The surface this nanobody covers on its target, a STAS domain-containing protein from Marispirochaeta, is made of a helix bearing acidic and hydrophobic side chains, the exposed edge of a strand, and the loops beside them.

Target sequence: MEEAVLTVPIGTRCVIDTVKDLKSSLLEALNKSSEEVLLDVSQIEEIDTAGIQLFVSLFNEVEKRKIPLKFKGPMNEKVLEQFQLSGVRYGEQING

Starting nanobody: DVQLVESGGGLVQAGGSLGLSCAASGTIGRILAMGWYRQAPGKQREMVATSFSSGRLLYADSAKGRFTISRDNAKNTVYLQMNSLKPEDTAVYYCNYVMVSDDGYLLPYWGQGTQVTVSS

Co-folded model of the target and the binder:
């Protein structure tokens, strides 16, 4: 059984002035992992439109690469609200 | 695993009312939120109403004043009362539960959808 689950911490802020560094870290994780990427969203306290768009780009990228992506929760209620209002999928399969 | 079953959809005239329900069964983890989304033909799925585990309620602007979300935690069931329905409310309505598994994964679950059609 593969045990190489790469956990990528998102940190506390997923916003316009942090998304470039976050994107770089996520791409590095995707390049290193052939098995699964686990995003730790449990520490996020702040997310803006740029942060939401980072997640949209990530979902598109993992679909292209066929790499399983999962979220480690829980998710802060304020952050969860932003995902729900935006309509962006999170931690769900793309098959609709 | 978790299964969600919606019921209560149908055809109704503008100005009318419908009540939707969604029961969850299976291995129910820690629930963070229960809610309702809808998707009209050619449009993206949108949030309609959410009941957070804290007790806080969130409504889309299009639903405020007309729709009421409620829940029965003992039955793992969420409800949506829709009043003053308009033709633009026509859509497939999906219930959504957001849970955290024992292993710590954040897992959204979706129902199969129930059609609501509002005629003029």
């Amino acid at each position: 059984m593969e045990e190489a689950v790469l956990t990528v911490p998102i940190g506390t802020r997923c916003v316009i002035d942090t998304v470039k560094d976050l994107k770089s870290s996520l791409l590095e994780a995707l390049n290193k992992s052939s098995e699964e990427v686990l995003l730790d969203v449990s520490q996020i306290e702040e997310i803006d439109t740029a942060g939401i768009q980072l997640f949209v780009s990530l979902f598109n990228e993992v679909e292209k690469r066929k790499i399983p992506l999962k979220f480690k929760g829980p998710m802060n209620e304020k952050v969860l609200e932003q995902f729900q209002l935006s309509g962006v999928r999170y931690g769900e399969q793309i098959n609709g | 695993d978790v299964q969600l079953v919606e019921s209560g959809g149908g055809l109704v005239q503008a100005g009318g009312s419908l009540g939707l329900s969604c029961a969850a069964s299976g291995t129910i983890g820690r629930i963070l939120a229960m809610g309702w989304y809808r998707q009209a033909p050619g449009k993206q799925r949108e949030m309609v109403a959410t009941s957070f585990s804290s007790g806080r309620l969130l409504y889309a602007d299009s639903a405020k004043g007309r729709f009421t979300i409620s829940r029965d935690n003992a039955k793992n069931t969420v409800y949506l009362q829709m009043n003053s329905l308009k033709p633009e409310d026509t859509a497939v309505y999906y219930c959504n539960y957001v849970m955290v598994s024992d292993d710590g994964y954040l897992l959204p679950y979706w129902g199969q959808g129930t059609q609501v059609t509002v005629s003029s």

Numbering runs sequentially along each chain, with no antibody scheme. At the start, CDR2 lies on the helix, where binder F52 touches target E77, L80 and E81, and binder R56 forms salt bridges with both glutamates. CDR3 hydrogen-bonds backbone to backbone with target F71 and G73 and rests against target Y90. Nothing here is measured in a lab: every structure and outcome is a computed prediction. Each mutant is built on the best design so far, the incumbent, and compared with it.

In the F52Y+Y109V mutant, the binder's predicted hold on the target is stronger. Binder Y52 keeps the old ring's contacts and adds a hydrogen bond to target Q84, as does binder Y37, while binder M47 loses touch with that glutamine. Position 109 has no steady contact before or after. The new hydroxyl is a plausible cause, though it is not tested alone. Both substitutions carry forward.

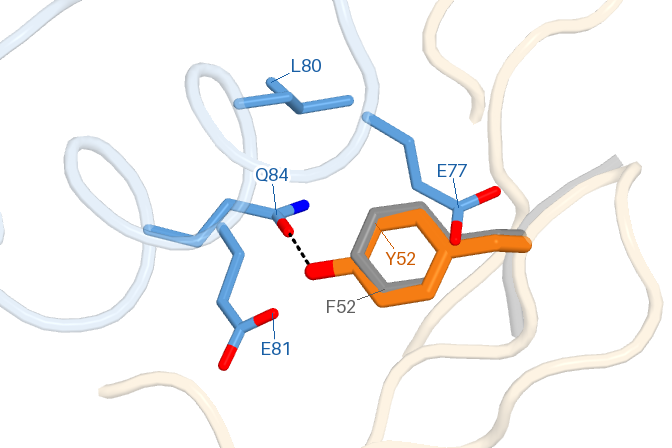
F52Y beside target E77, L80, E81 and Q84, with the old side chain in gray, the new one in orange and target residues in blue. In every panel, a dashed line is a polar contact in that particular model; the text follows the consensus of the predictions, so the two can differ.

The Y52E+L106V mutant, set against the incumbent, is predicted to be a far weaker binder. No reliable pose emerges, so its contacts are unknown. In the incumbent, binder L106 lies against target F71, M75 and Y90, and binder Y52 against target E77 and E81. A glutamate there would probably repel those acids, although the two substitutions cannot be separated. The incumbent stays.

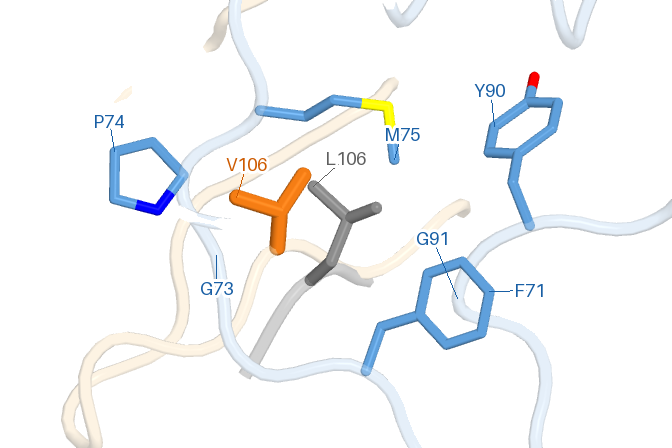
L106V near target F71, M75 and Y90, with the mutant laid onto the earlier design's pose.

L32Y+S53P+L106Y is computed to be strongly unfavorable for binding. Again the binder cannot be placed with confidence. Tyrosine may be too bulky to replace binder L32 against target P74, or binder L106 against target F71, M75 and Y90. Binder S53 only grazes target E77, but proline could distort CDR2. None of the three is kept.

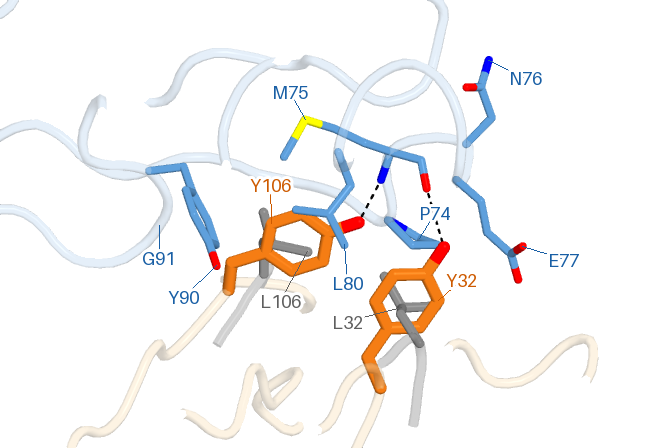
L106Y and L32Y near target P74, M75, L80 and Y90.

With S53Y+V98Y+Y105F on the binder, predicted affinity falls below the incumbent's. Binder position 53 still only brushes target E77, position 98 still meets target L80 and Y90, and position 105 still meets target L38 and K70. These unchanged contacts do not explain the loss, and the mutant is dropped.

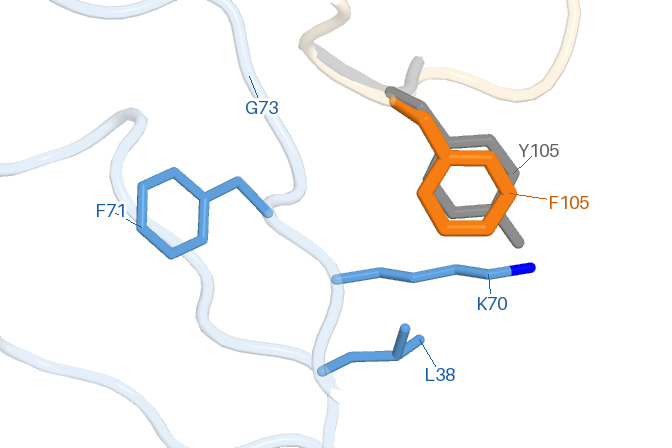
Y105F beside target L38, K70, F71 and G73.

In the Y52R+R56E mutant, the modelled hold on the target is far weaker. There is no trustworthy pose to inspect. The substitutions remove the tyrosine that bonds to target Q84 and put a negative charge where binder R56 pairs with target E77 and E81. Repulsion probably contributes, and an arginine at binder position 52 does not rescue the design. The incumbent stands.

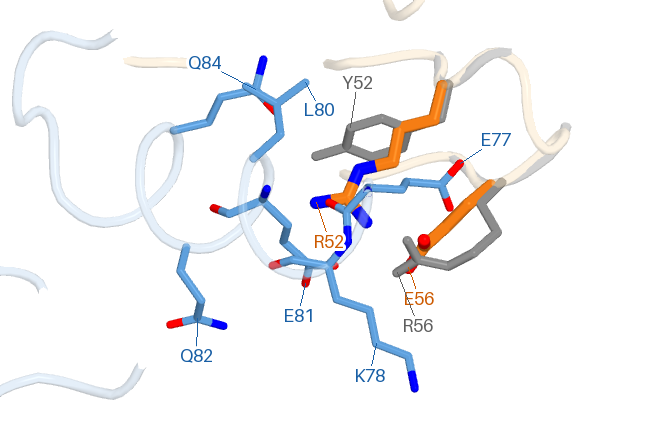
Y52R and R56E near target E77, L80, E81 and Q84, with the mutant laid onto the earlier design's pose.

Set against the incumbent, R56K+V98W is a weaker binder in the prediction. Lysine keeps the salt bridge to target E81 but loses the one to E77, perhaps because it lacks arginine's broad, forked head. Binder W98 touches target L80 but no longer Y90, and binder P108 comes away from target Y90 and E92, which suggests crowding. Neither substitution is kept.

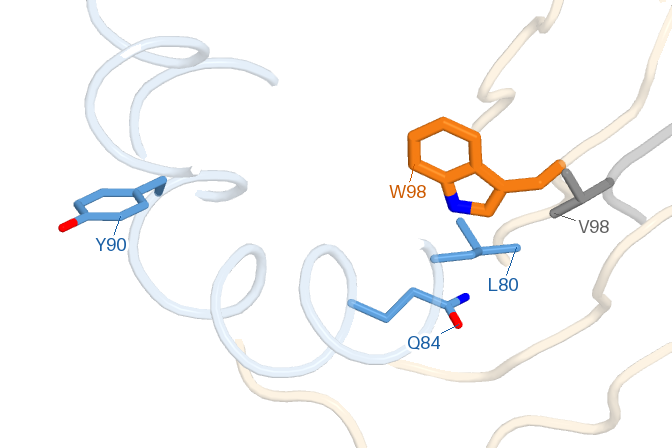
V98W beside target L80, Q84 and Y90.

V100M+G104T has essentially no effect on predicted binding. The longer methionine reaches target G73 as well as P74, while binder L58 loses contact with target L85. Binder T104 retains the hydrogen bond to target G73, a backbone interaction that evidently does not require glycine in the binder. The incumbent remains.

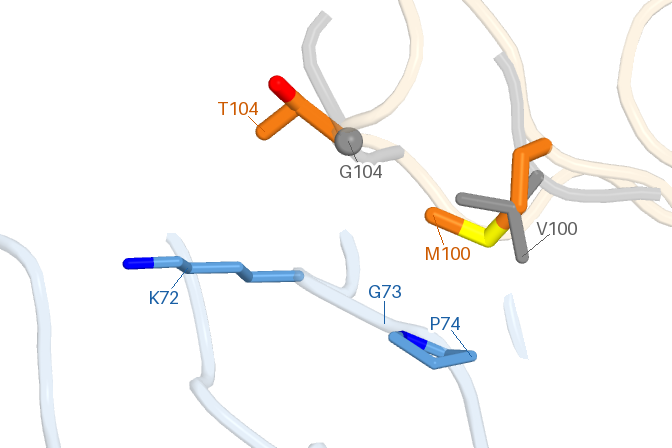
G104T and V100M beside target K72, G73 and P74.

With L58G+G104N+L106V, computed affinity rises above the incumbent's. Binder V106 keeps leucine's contacts, adds one with target G91, and now bonds through its backbone to target E92 as well as F71. A short, branched valine favors an extended backbone and may let CDR3 settle closer. Binder N104 keeps the bond to target G73. Binder G58 gives up most of leucine's contact with the helix, but binder M47 now touches target Q84 and L85, and binder Y37 trades its bond to Q84 for packing.

No single substitution can take the credit, and all three carry forward. Valine's acceptance here also points to Y52E as the likelier problem in Y52E+L106V.

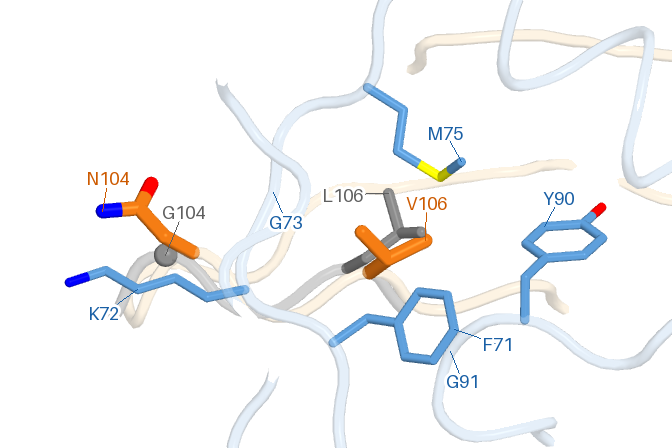
L106V and G104N beside target F71, G73, M75, Y90 and G91.

In the L32Q+G58L mutant, the binder's expected hold is stronger. Binder Q32 lies on target P74 as leucine does, and its amide adds a hydrogen bond to the backbone of target M75. The restored binder L58 covers target E81 again. These gains apparently outweigh the packing lost by binder R30 on target P74 and by binder Y37 and M47 on target Q84, though each substitution's share is unknown. This mutant becomes the incumbent.

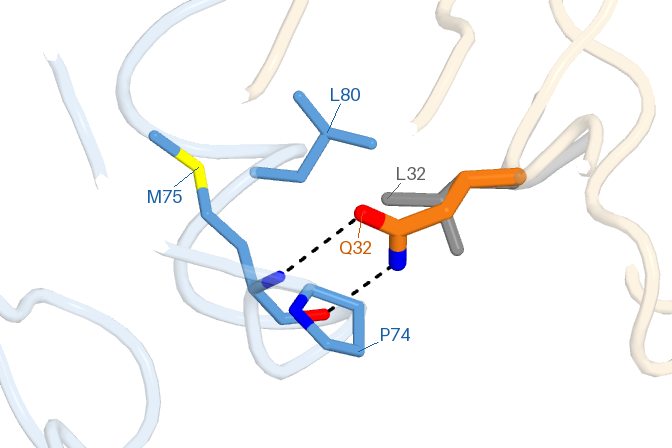
L32Q beside target P74, M75 and L80.

The R30S+Y52F mutant is predicted to bind far more weakly than the incumbent. Binder S30 loses arginine's faint contact with target P74, and binder F52 stays on the helix but has no hydroxyl for target Q84. Farther away, binder V98 and V106 leave target Y90, and V106 loses its backbone bond to target E92. The hydroxyl may help seat the whole binder, but R30S could also contribute. Both are discarded.

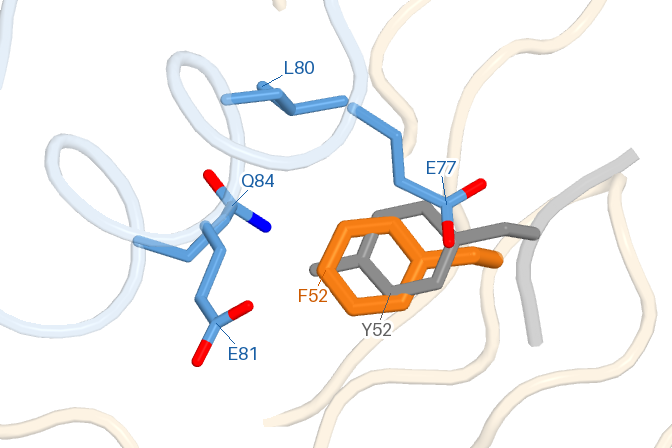
Y52F beside target E77, L80, E81 and Q84.

Q32V+Y52F is strongly unfavorable for modelled binding. Valine gives up both the contact with target P74 and the bond to target M75, and merely brushes target L80. Binder position 52 again loses its bond to target Q84, and the same CDR3 contacts with target Y90 and E92 disappear. That repetition implicates Y52F without isolating it. The incumbent is unchanged.

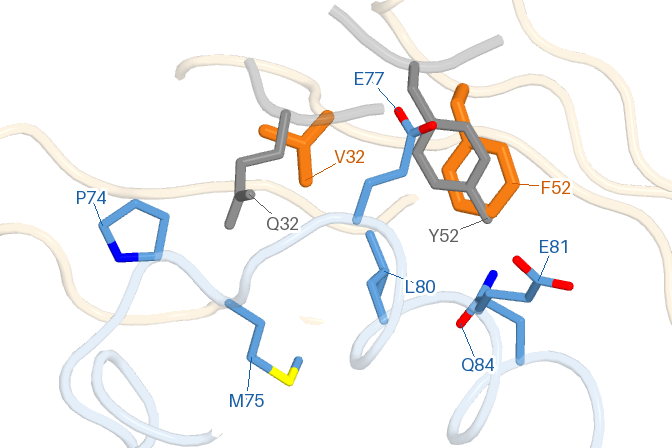
Y52F and Q32V beside target P74, M75, E77, L80, E81 and Q84.

With V100L+P108W, predicted affinity decreases relative to the incumbent. Binder L100 adds target G73 to its contact with P74. Binder W108 keeps proline's contacts with target Y90, G91, Q93 and I94, reaches target L80 and Q84, and gains a backbone bond to target E92. However, binder Q32 leaves target P74, binder V98 leaves target Y90, and binder R45 nears the like-charged target R89. The added bulk seems to win its contacts at the expense of existing ones, and neither substitution is kept.

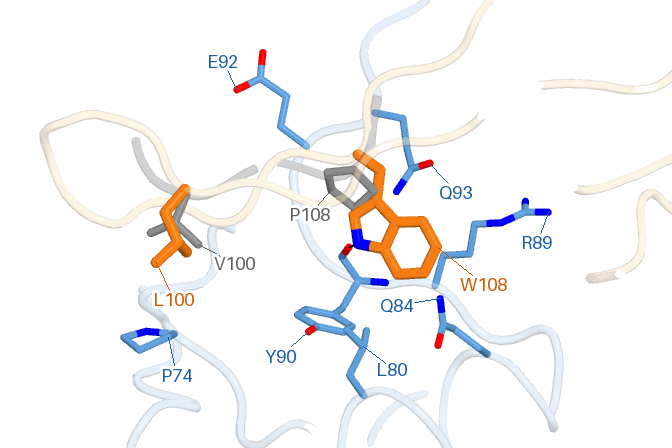
P108W and V100L near target P74, L80, Q84, Y90 and E92.

In the N104G+V109Y mutant, which restores two starting residues, the computed hold is weaker. Binder position 104 still bonds to target G73, and position 109, which by now rests on target I94, stays there. The losses lie elsewhere: binder W110 gives up hydrogen bonds to target Q93 and I94, and binder V106 leaves target Y90. A more flexible glycine or a larger tyrosine could unsettle CDR3. The incumbent keeps N104 and V109.

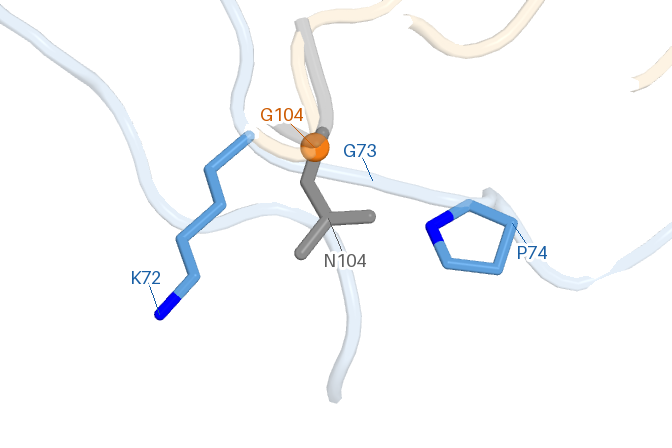
N104G beside target K72, G73 and P74.

Compared with the incumbent, Q32V+N104W is expected to be a far weaker binder. Binder V32 again loses target P74 and M75. Binder W104 keeps the backbone bond to target G73, but binder V106 loses its bonds to target F71 and E92 and its packing on F71. The tryptophan may pry CDR3 off the strand, though its effect is entangled with that of Q32V. The mutant is set aside.

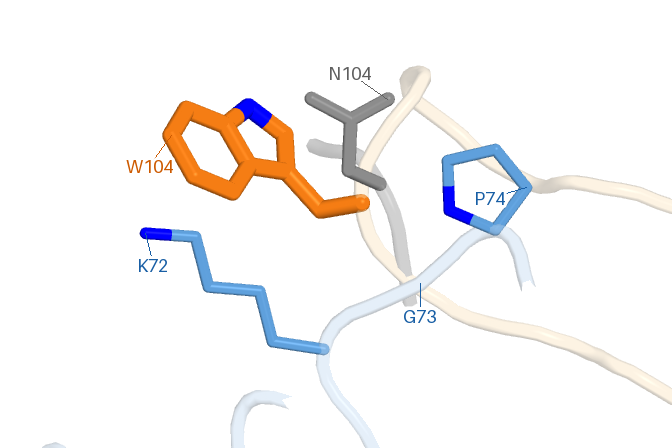
N104W beside target K72, G73 and P74.

A33Y+R56V is predicted to be strongly unfavorable. Where alanine only skims target L80 and Q84, binder Y33 presses on both and on target Y90. Binder V56 cannot form the salt bridges to target E77 and E81. The pose shifts, taking binder V98 off target L80 and breaking the bond from binder V106 to target E92. Lost charge pairing and a wedging ring are both plausible causes, and the incumbent stays.

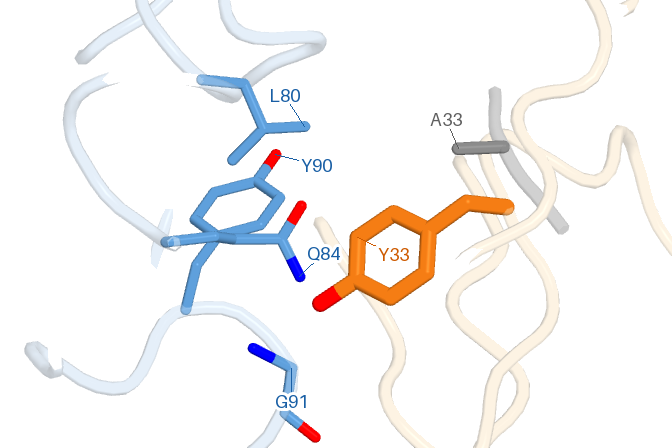
A33Y beside target L80, Q84, Y90 and G91.

With L58M+Y105W+L107Y, modelled affinity drops far below the incumbent's. Binder M58 extends from target E81 to L85, and binder W105 from target L38 to K72. Binder Y107, however, loses leucine's contact with target E92 and hardly reaches G91. Between the two enlarged residues, binder V106 loses its packing on target F71 and Y90 and its bond to target E92, suggesting that bulky neighbors unseat it. None is kept.

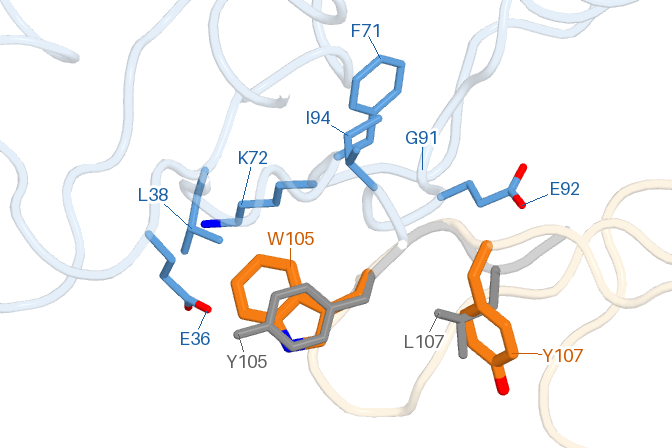
Y105W and L107Y near target L38, F71, K72, G91 and E92.

The best design overall is the incumbent established by L32Q+G58L. It differs from the start by L32Q+F52Y+G104N+L106V+Y109V and is predicted to bind far better, with a confidently modelled interface.

Final nanobody: DVQLVESGGGLVQAGGSLGLSCAASGTIGRIQAMGWYRQAPGKQREMVATSYSSGRLLYADSAKGRFTISRDNAKNTVYLQMNSLKPEDTAVYYCNYVMVSDDNYVLPVWGQGTQVTVSS

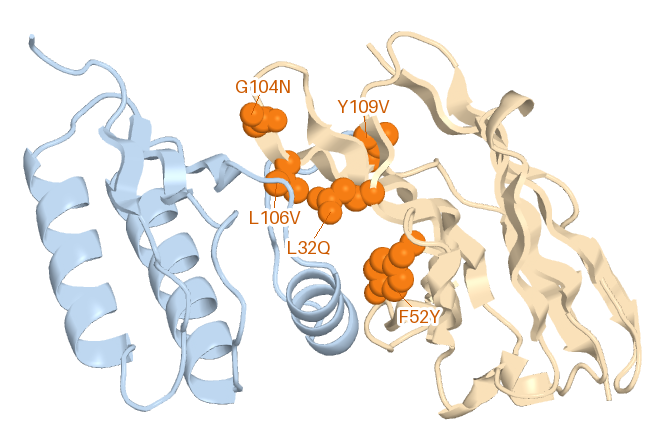
The whole final complex, with the target in pale blue, the binder in pale orange and the side chains that differ from the start as orange spheres.

The predictions favor a binder that adds hydrogen bonds while preserving a close fit, although every mutant combines substitutions and so each single-position preference is an inference. On the helix, they favor tyrosine at binder position 52, with its ring on target E77 and L80 and a hydrogen bond to target Q84, and arginine at binder position 56 to pair with both target E77 and E81. At binder position 32, glutamine both covers target P74 and bonds to the backbone of target M75.

In CDR3, the predictions favor side chains that let the backbone lie against the target. Binder V106 is central, bonding to target F71 and E92, and it shares target Y90 with the compact binder V98 and P108. Binder N104 bonds to target G73, binder V109 rests on target I94, and the adjoining framework W110 bonds to target Q93 and I94. Binder positions 100 and 104 appear to accept moderate changes.

The changes to avoid are acidic residues facing the helix's glutamates, removal of the polar groups at binder positions 32, 52 and 56, and new or larger aromatic rings at binder positions 33, 98 and 104 to 108. Such rings often touch more of the target, yet every mutant carrying one is predicted to bind more weakly.